# UreD and a nanobody: a mutation-by-mutation walk through the interface

Target, urease accessory protein UreD from Nocardioides (possibly one domain of it): MRTRTRTEVRSSHLRAFRLDDERVALVPEQAVLLAGDHVTVRVRVDAGERLRLVEPGGTVAYAMRGLDARWDVEIEVEPGGALAWDAEPFVVADGADVHRGLRVEAGGAVSLRETLVLGRSGEGPGRLRTRTDVTRAGVPLLVEELDSGVGLGGHRVLDQVLHLGTDCARDGMRLESGDCLHRWLGGAVHESRLYSSSPSPE

Starting binder, a nanobody (VHH), numbered sequentially along the chain: QVQLQESGGGLVQPGGSLRLSCAASGSISSMDVAGWYRQAPGKQREPVAISGNGGRTYYAEPVKGRFTISRDNAQNKVYLQMNSLKPEDTAVYYCWLLSYDTKSFSWGQGTQVTVSS

Here is the predicted structure of the unmutated complex.
Amino acid sequence: MRTRTRTEVRSSHLRAFRLDDERVALVPEQAVLLAGDHVTVRVRVDAGERLRLVEPGGTVAYAMRGLDARWDVEIEVEPGGALAWDAEPFVVADGADVHRGLRVEAGGAVSLRETLVLGRSGEGPGRLRTRTDVTRAGVPLLVEELDSGVGLGGHRVLDQVLHLGTDCARDGMRLESGDCLHRWLGGAVHESRLYSSSPSPE
Amino acid sequence: QVQLQESGGGLVQPGGSLRLSCAASGSISSMDVAGWYRQAPGKQREPVAISGNGGRTYYAEPVKGRFTISRDNAQNKVYLQMNSLKPEDTAVYYCWLLSYDTKSFSWGQGTQVTVSS
Repeated sequence: MRTRTRTEVRSSHLRAFRLDDERVALVPEQAVLLAGDHVTVRVRVDAGERLRLVEPGGTVAYAMRGLDARWDVEIEVEPGGALAWDAEPFVVADGADVHRGLRVEAGGAVSLRETLVLGRSGEGPGRLRTRTDVTRAGVPLLVEELDSGVGLGGHRVLDQVLHLGTDCARDGMRLESGDCLHRWLGGAVHESRLYSSSPSPE
Repeated sequence: QVQLQESGGGLVQPGGSLRLSCAASGSISSMDVAGWYRQAPGKQREPVAISGNGGRTYYAEPVKGRFTISRDNAQNKVYLQMNSLKPEDTAVYYCWLLSYDTKSFSWGQGTQVTVSS
């Protein structure tokens, strides 16, 4: 007897909430991100299916008094499937220490926006370390680590869009695979050249 | 601590309307994300409506076009206008609130809505 492959969204701390045939909201059921939290989000998109993830609000990681927390996302999109995730800003407040992992198996199309913000308005930056692993059929497309302590040049905002297996804007950075990454560094989210006033479909 | 108190539930006939209200009190500087869940007997709690960042609203498919979430940030209140009620809407309705500044996620105690002839 075979286990059937299904489109699904699972999380340790968030609730998947279907809005319509294509959209699922990630809805909080408890406070996150606090010291010692390990939040996981796992997304699988089956062949021939389209999924749009939405977030009603972003995430703030709070001061952790010397402890840390993890936020890990795993995405698997089967050939012929498609995922779009325009994530809300993820804020790492002063005194927070966060490890973010992103792993993507891009058999189908993936469009993923991440906006990472160091510190809330009027405070110092938190500490953020990221690791991104993107593969297609076992072949690495992107492997990147960033550490806010050494790698962001004093900027408070990293805003980026990753397009895998889909059309790219002309001005993006092309990966060897032909996929693209658009990246902006700066001081405030509203100043991002990647910001769009139409992330909400009409 | 933030405390939430729902009101406005009750018994109503199919096709009727109710307006739920949720008042937030305590140490709160803003309502960043707010919403309503419901739990029918023998079922898991499910989201109903969400008022998110930028004034965006989100609705579960079964309630679209019938329910409207709104809020009054000045009075720290969240509302759910429920029109064209059906027996399937019978549940305990829970308000919830996320406030980034106070690092809090709060649930209300729930208010019963019963739709029956």

All structures and binding effects described here were predicted by computer; none was measured.

## CDR3 beside the target's Tyr62

Step 1 made two mutations in the binder's CDR3, Asp101 to Glu and Lys103 to Phe. The pair was computed to be favorable and became the new parent. Lys103 had packed on the target's Tyr62; Phe103 kept that contact and added the target's Ala31 and Leu34. An aromatic ring probably suits this greasy patch better than a charged chain. Residue 101 stayed at the margin, near the target's Arg120, before and after.

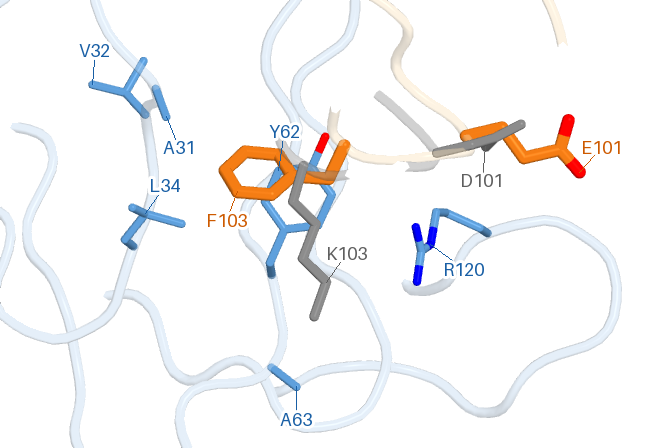
Close-up of Lys103 to Phe and Asp101 to Glu near the target's Ala31, Leu34, Tyr62 and Arg120, with old side chains gray, new ones orange and the target blue. Dashes in these pictures mark polar contacts in a single prediction; some don't hold up in repeat predictions, and the text doesn't count them.

## CDR1 and CDR2 around the target's Pro56

Step 2 combined Val33 to Lys in CDR1 with Trp96 to Ile in CDR3. The double mutant was predicted to bind far more weakly, and the parent stayed. Val33 had packed on the target's Pro56 and Trp96 on its Val27. Lys33 instead hydrogen-bonded to the backbone of the target's Gly57 and Gly58, while Ile96 held no steady contact and the whole pose shifted. Losing the large aromatic Trp96 and placing a charge at 33 may both have hurt; the step cannot separate them.

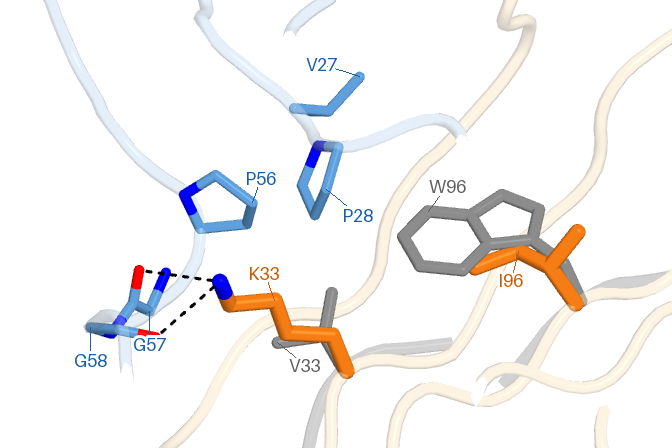
Close-up of Val33 to Lys and Trp96 to Ile near the target's Val27, Pro56, Gly57 and Gly58.

Step 3 paired two CDR2 mutations, Ile50 to Val and Arg56 to Tyr. In silico they underperformed the parent by a wide margin and were dropped. In the parent, Ile50 packed on the target's Phe17, Val27 and Pro56, and Arg56 formed a salt bridge with the target's Glu88. The mutant's placement was too uncertain for its new contacts to be read. One likely factor is that tyrosine has no positive charge to offer Glu88.

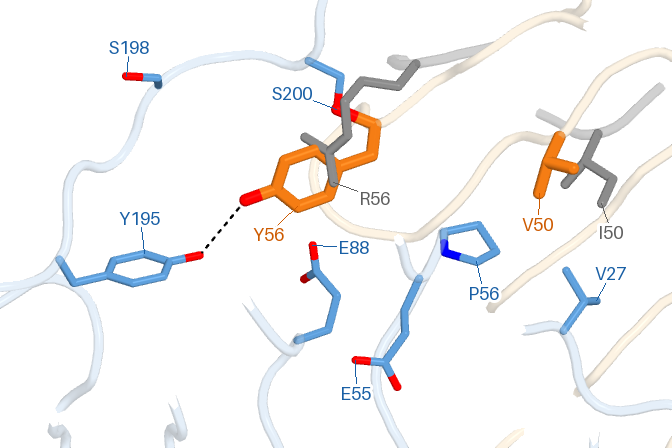
Close-up of Ile50 to Val and Arg56 to Tyr near the target's Val27, Pro56 and Glu88.

Step 4 tried Val33 to Ile in CDR1 together with Tyr58 to Leu in CDR2. Predicted affinity hardly moved, so the parent was kept. Ile33 held the target's Pro56 and also reached Gly57, and Leu58 packed on the same three target residues as Tyr58 had: Leu19, Val54 and Pro56. Against that, the binder's Tyr37 lost its hydrogen bond to the target's Glu29. Similar overall packing fits the flat result.

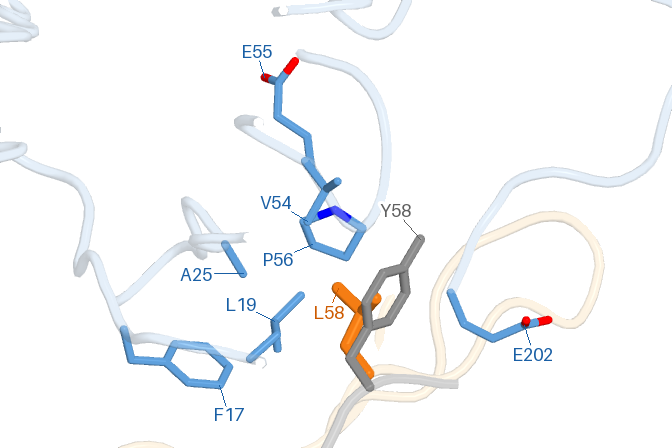
Close-up of Tyr58 to Leu near the target's Leu19, Val54 and Pro56.

## The CDR3 stretch from Ser99 to Phe103

Step 5 changed Ser99 to Gly and Glu101 to Ser. Predicted affinity fell, and neither mutation was carried forward. Both positions had only grazed the target, at Tyr62 and Arg120 respectively, so their direct contacts do not account for the drop. Elsewhere, Phe103 no longer packed on the target's Ala31, and Tyr37 gave up its hydrogen bond to Glu29 while gaining packing on Val27.

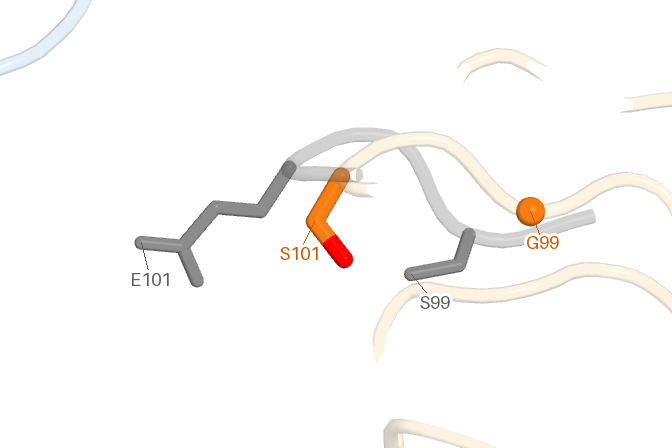
Close-up of Ser99 to Gly and Glu101 to Ser, with no target residue close enough to be drawn.

Step 6 changed Glu101 to Arg and Phe103 to Pro. This version outperformed the parent in silico and replaced it. The contacts do not explain why: Pro103 packed only on the target's Tyr62, giving up Ala31 and Leu34, and Arg101 made no steady contact. The gains lay elsewhere, with Tyr37 now packing on the target's Arg15 and Leu98 on its Pro28.

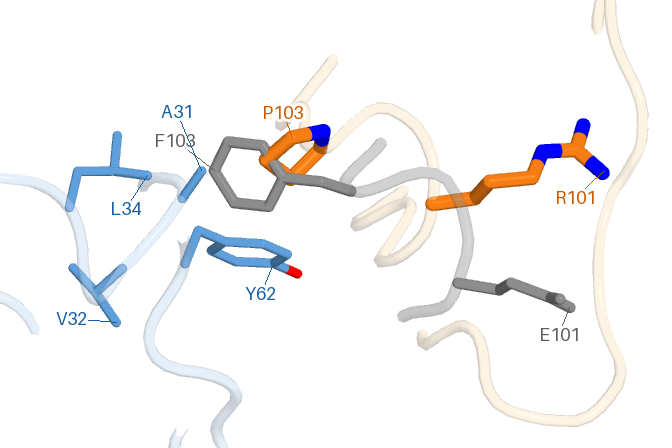
Close-up of Phe103 to Pro and Glu101 to Arg near the target's Ala31, Leu34 and Tyr62.

## CDR2 and its neighbors in CDR1 and CDR3

Step 7 joined Gly52 to Ile in CDR2 with Leu98 to Phe in CDR3. The result was computed to be neutral, and the parent remained. Ile52 packed on the target's Pro56, which Gly52 had only grazed, and Phe98 exchanged Pro28 for Ala31. Meanwhile Val33 lost its packing on Pro56, and Asn53 lost a backbone-to-backbone hydrogen bond there. Gains and losses seem to have roughly cancelled.

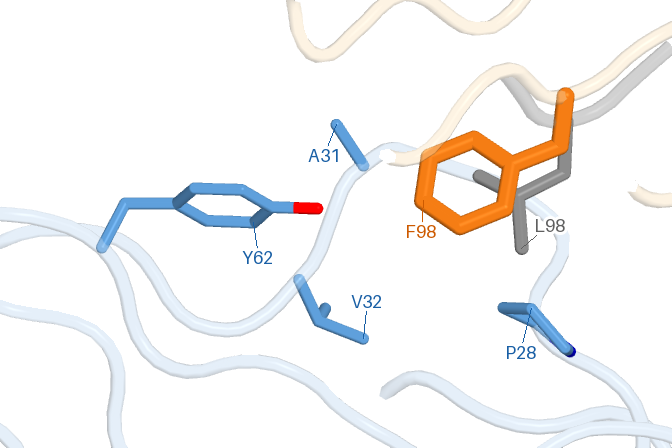
Close-up of Leu98 to Phe near the target's Pro28, Ala31 and Tyr62.

Step 8 introduced Val33 to Tyr in CDR1 and Ser104 to Val in CDR3. It was predicted to bind more weakly than the parent, which was retained. That is surprising from the contacts alone: Tyr33 packed on the target's Val27, Pro28, Pro56 and Gly57 and hydrogen-bonded to the backbone of Gly57 and Gly58. Val104 lost only a faint touch on Ala31, and Tyr37 lost its packing on Arg15. A longer list of contacts did not mean better predicted binding.

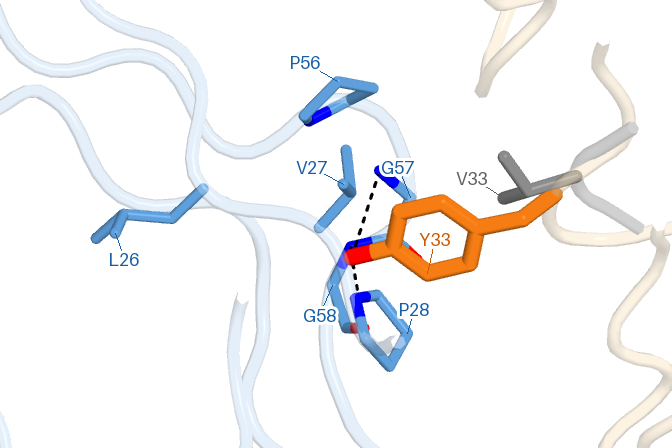
Close-up of Val33 to Tyr near the target's Val27, Pro28, Pro56 and Gly57.

Step 9 changed Arg56 to Met in CDR2 and Leu98 to Val in CDR3. The pair was computed to be unfavorable and was not kept. Val98 still packed on the target's Pro28, but Met56 had no steady contact where Arg56 had bridged to Glu88. The uncharged methionine cannot replace that salt bridge, a plausible reason for the drop, though both mutations were present.

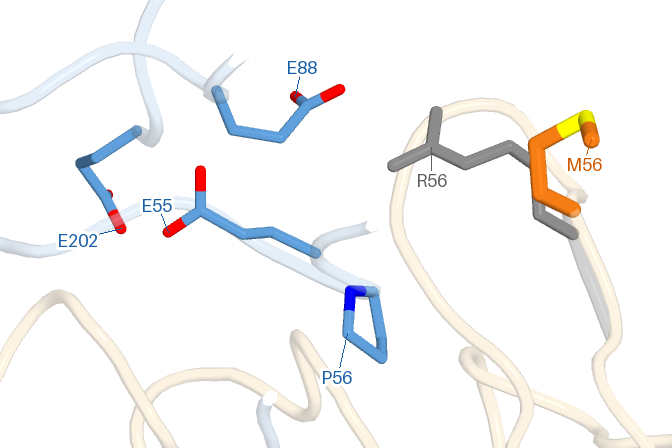
Close-up of Arg56 to Met near the target's Glu55, Pro56 and Glu88.

Step 10 put Val33 to Ile in CDR1 alongside Tyr58 to Phe in CDR2. The combination was predicted to bind more tightly and became the parent. Ile33 kept the target's Pro56 and added Pro28, as its greater bulk would allow. Phe58 packed on Leu19, Val54 and Pro56, just as Tyr58 had. Asn53 also gained a hydrogen bond to the target's Glu88. The same Ile33 had brought no gain beside Leu58 in an earlier parent, so the credit belongs to the pair.

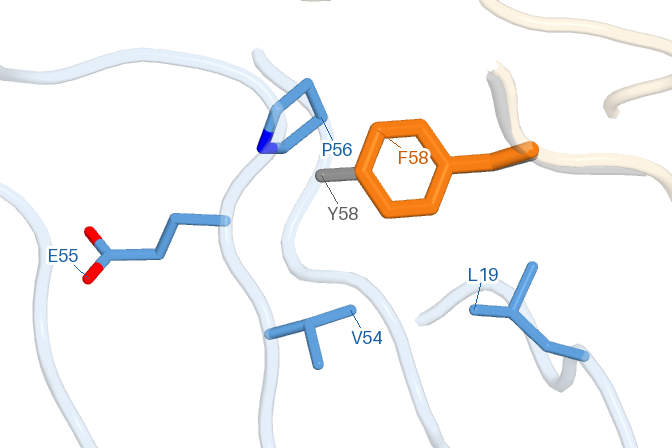
Close-up of Tyr58 to Phe near the target's Leu19, Val54 and Pro56.

## Polar anchors: Tyr100, Arg56 and Asn53

Step 11 replaced two CDR3 residues, Tyr100 with Leu and Pro103 with Val. Predicted affinity fell steeply, and the parent stood. Tyr100 had hydrogen-bonded through its side chain to the backbone of the target's Gly58, packed on that glycine, and made a backbone hydrogen bond to Tyr62. Leu100 kept only the packing. Val103 reached more of the target, touching Val32, Leu34, Val60 and Tyr62, yet this did not compensate. Leucine's nonpolar side chain cannot form Tyr100's hydrogen bond, which probably contributed.

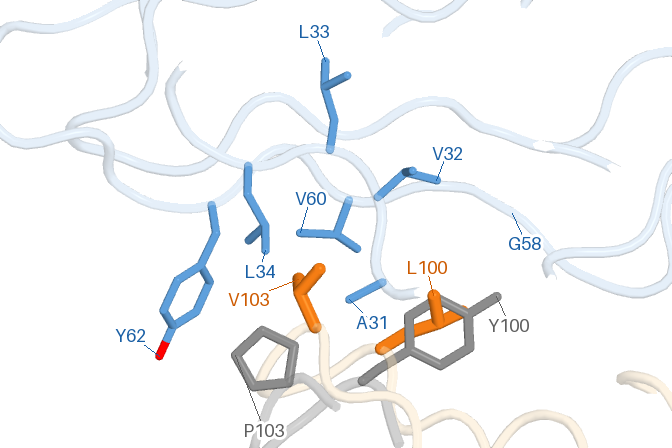
Close-up of Tyr100 to Leu and Pro103 to Val near the target's Leu34, Gly58, Val60 and Tyr62.

Step 12 altered CDR2 twice, with Gly52 to Phe and Arg56 to Asn. The double mutant was computed to be strongly unfavorable and was discarded. In this parent, Arg56 hydrogen-bonded to the backbone of the target's Glu55 and Pro56 as well as bridging to Glu88; Asn56 held nothing steadily. Phe52 packed on the target's Val27 and Pro56, but the pose shifted and Ile50 lost its packing on those same two residues. Loss of the positive charge may be part of the cause, and the bulky Phe52 may be another.

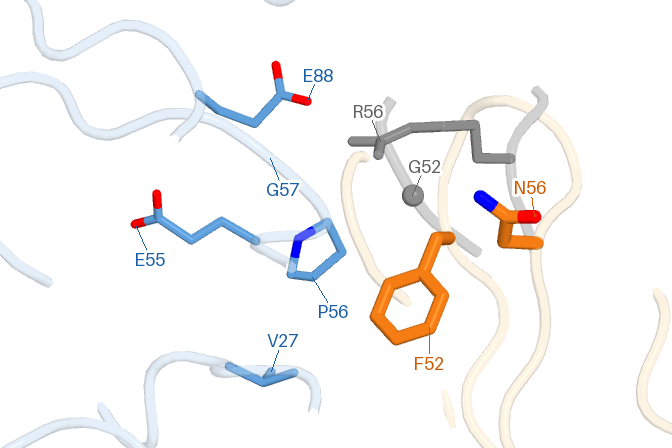
Close-up of Arg56 to Asn and Gly52 to Phe near the target's Val27, Pro56 and Glu88.

Step 13 combined Asn53 to Ser in CDR2 with Tyr100 to Leu in CDR3. It underperformed in silico, leaving the parent in place. Ser53 kept the backbone-to-backbone hydrogen bond with the target's Pro56 and added one from its side chain to that residue's backbone, but lost Glu88. Leu100 this time kept the backbone hydrogen bond to Tyr62 while losing the side-chain bond to Gly58 and the packing there. The missing tyrosine hydroxyl is again a likely factor, not an isolated one.

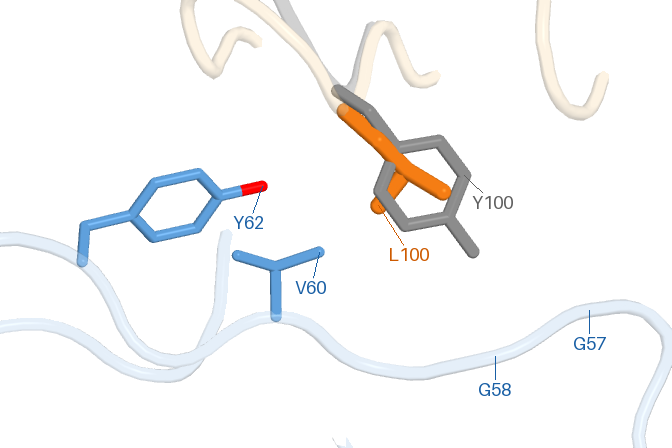
Close-up of Tyr100 to Leu near the target's Gly58, Val60 and Tyr62.

## CDR3 and CDR2 revisited

Step 14 changed Leu98 to Ile and Pro103 to Phe in CDR3. Predicted affinity dropped, and the parent was unchanged. Phe103 added the target's Leu34 to its packing on Tyr62, but Ile98 held Pro28 without Ala31, and Ile33 lost Pro28. These scattered losses may outweigh the gain at Leu34, though the contacts do not settle it.

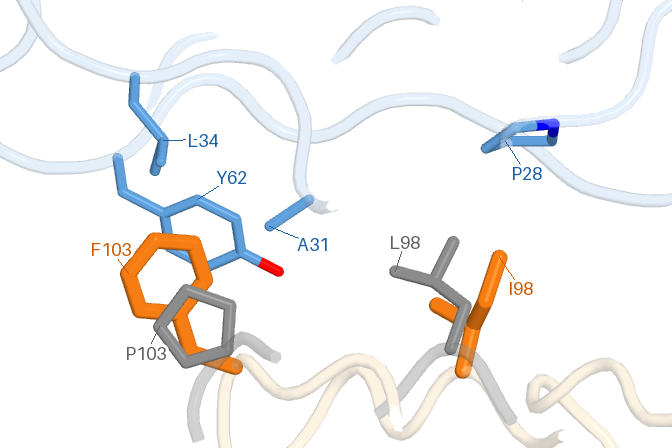
Close-up of Pro103 to Phe and Leu98 to Ile near the target's Pro28, Ala31, Leu34 and Tyr62.

Step 15 tested Arg56 to Tyr in CDR2 with Ser104 to Phe in CDR3. The pair was predicted to bind much more weakly and went no further. The pose shifted: Tyr56 packed on the target's Arg15 and Phe17 and hydrogen-bonded to Glu29, far from Arg56's former partners. Phe104 found no steady contact. The lost charge opposite Glu88 again offers a reasonable partial explanation.

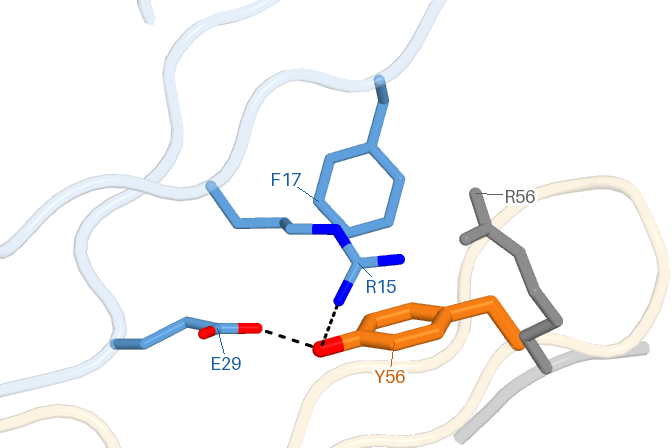
Close-up of Arg56 to Tyr near the target's Arg15, Phe17 and Glu29, with the old binder laid onto the new pose.

Step 16 made Tyr59 to Arg in CDR2 and Leu98 to Asn in CDR3. Predicted affinity was essentially unchanged, and the parent was kept. Arg59, like Tyr59, only brushed the target around Phe17 and Leu19. Polar Asn98 lost the packing on Pro28 and Ala31, and Lys64 lost its hydrogen bond to the backbone of Leu19. New contacts from the binder's Glu61 to the target's Arg18 and Leu19 may have offset this.

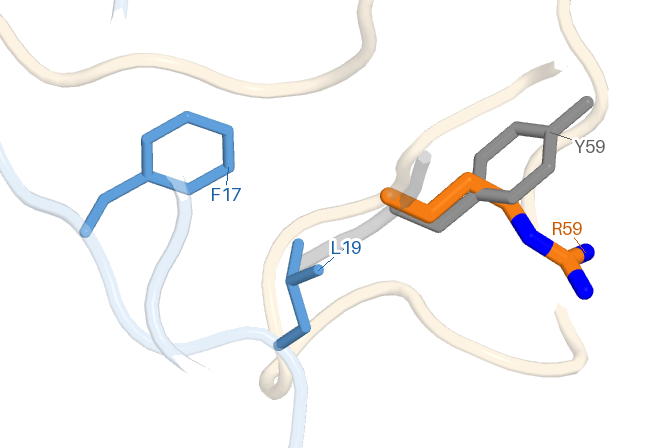
Close-up of Tyr59 to Arg near the target's Phe17 and Leu19.

Step 17 took Phe58 to Tyr in CDR2 and Leu98 to Tyr in CDR3. The change was computed to be neutral, so the parent was not replaced. Tyr58 packed on the same Leu19, Val54 and Pro56 as Phe58. Tyr98 kept the target's Pro28, lost Ala31 and gained a hydrogen bond to the backbone of Val32. Such balanced exchanges fit the flat outcome.

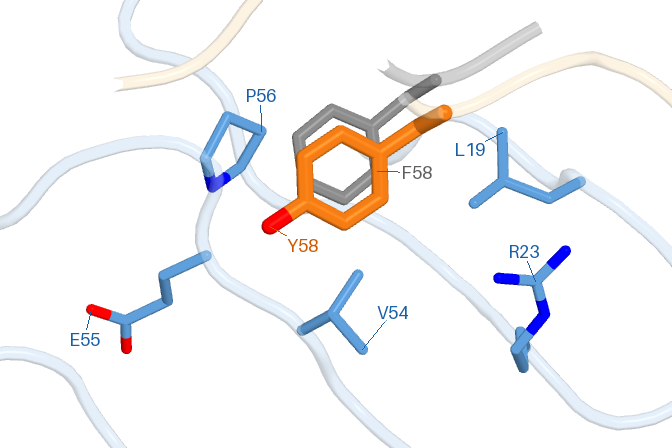
Close-up of Phe58 to Tyr near the target's Leu19, Val54 and Pro56.

## The overall best design

The best design was the parent set in step 10. It carries Val33 to Ile, Tyr58 to Phe, Asp101 to Arg and Lys103 to Pro, and is predicted to bind far more tightly than the starting binder.

Final binder: QVQLQESGGGLVQPGGSLRLSCAASGSISSMDIAGWYRQAPGKQREPVAISGNGGRTFYAEPVKGRFTISRDNAQNKVYLQMNSLKPEDTAVYYCWLLSYRTPSFSWGQGTQVTVSS

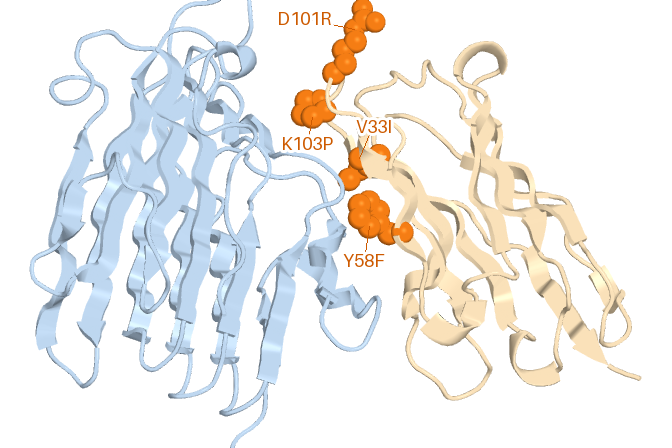
The whole final complex, with the target pale blue, the binder pale orange and the side chains that differ from the start as orange spheres.

## What this target wants from a binder

The predictions favor a greasy core flanked by polar anchors. Around the target's Pro56, position 33 did best with a medium-sized hydrophobic residue; lysine and tyrosine there appeared only in losing pairs. Position 58 accepted tyrosine, phenylalanine or leucine, all packing on the same residues. Ile50 and Trp96 look worth keeping, though each was tested only once, with a partner.

Arg56 is the most consistent anchor. Tyrosine, methionine and asparagine all came with losses, always alongside a second mutation, and the target's Glu88 gives a clear reason to keep a positive charge. Tyr100 comes next: both pairs containing leucine lost. Asn53 also seems worth keeping, on thinner evidence.

Near the target's Tyr62, phenylalanine at 103 came with a gain over lysine, and proline, paired with Arg101, with a further one. Position 98 was forgiving: phenylalanine, asparagine and tyrosine came out neutral, while valine and isoleucine lost only in company. The predictions advise against trading away Arg56 or Tyr100 for extra packing, and against judging a mutation by its number of contacts.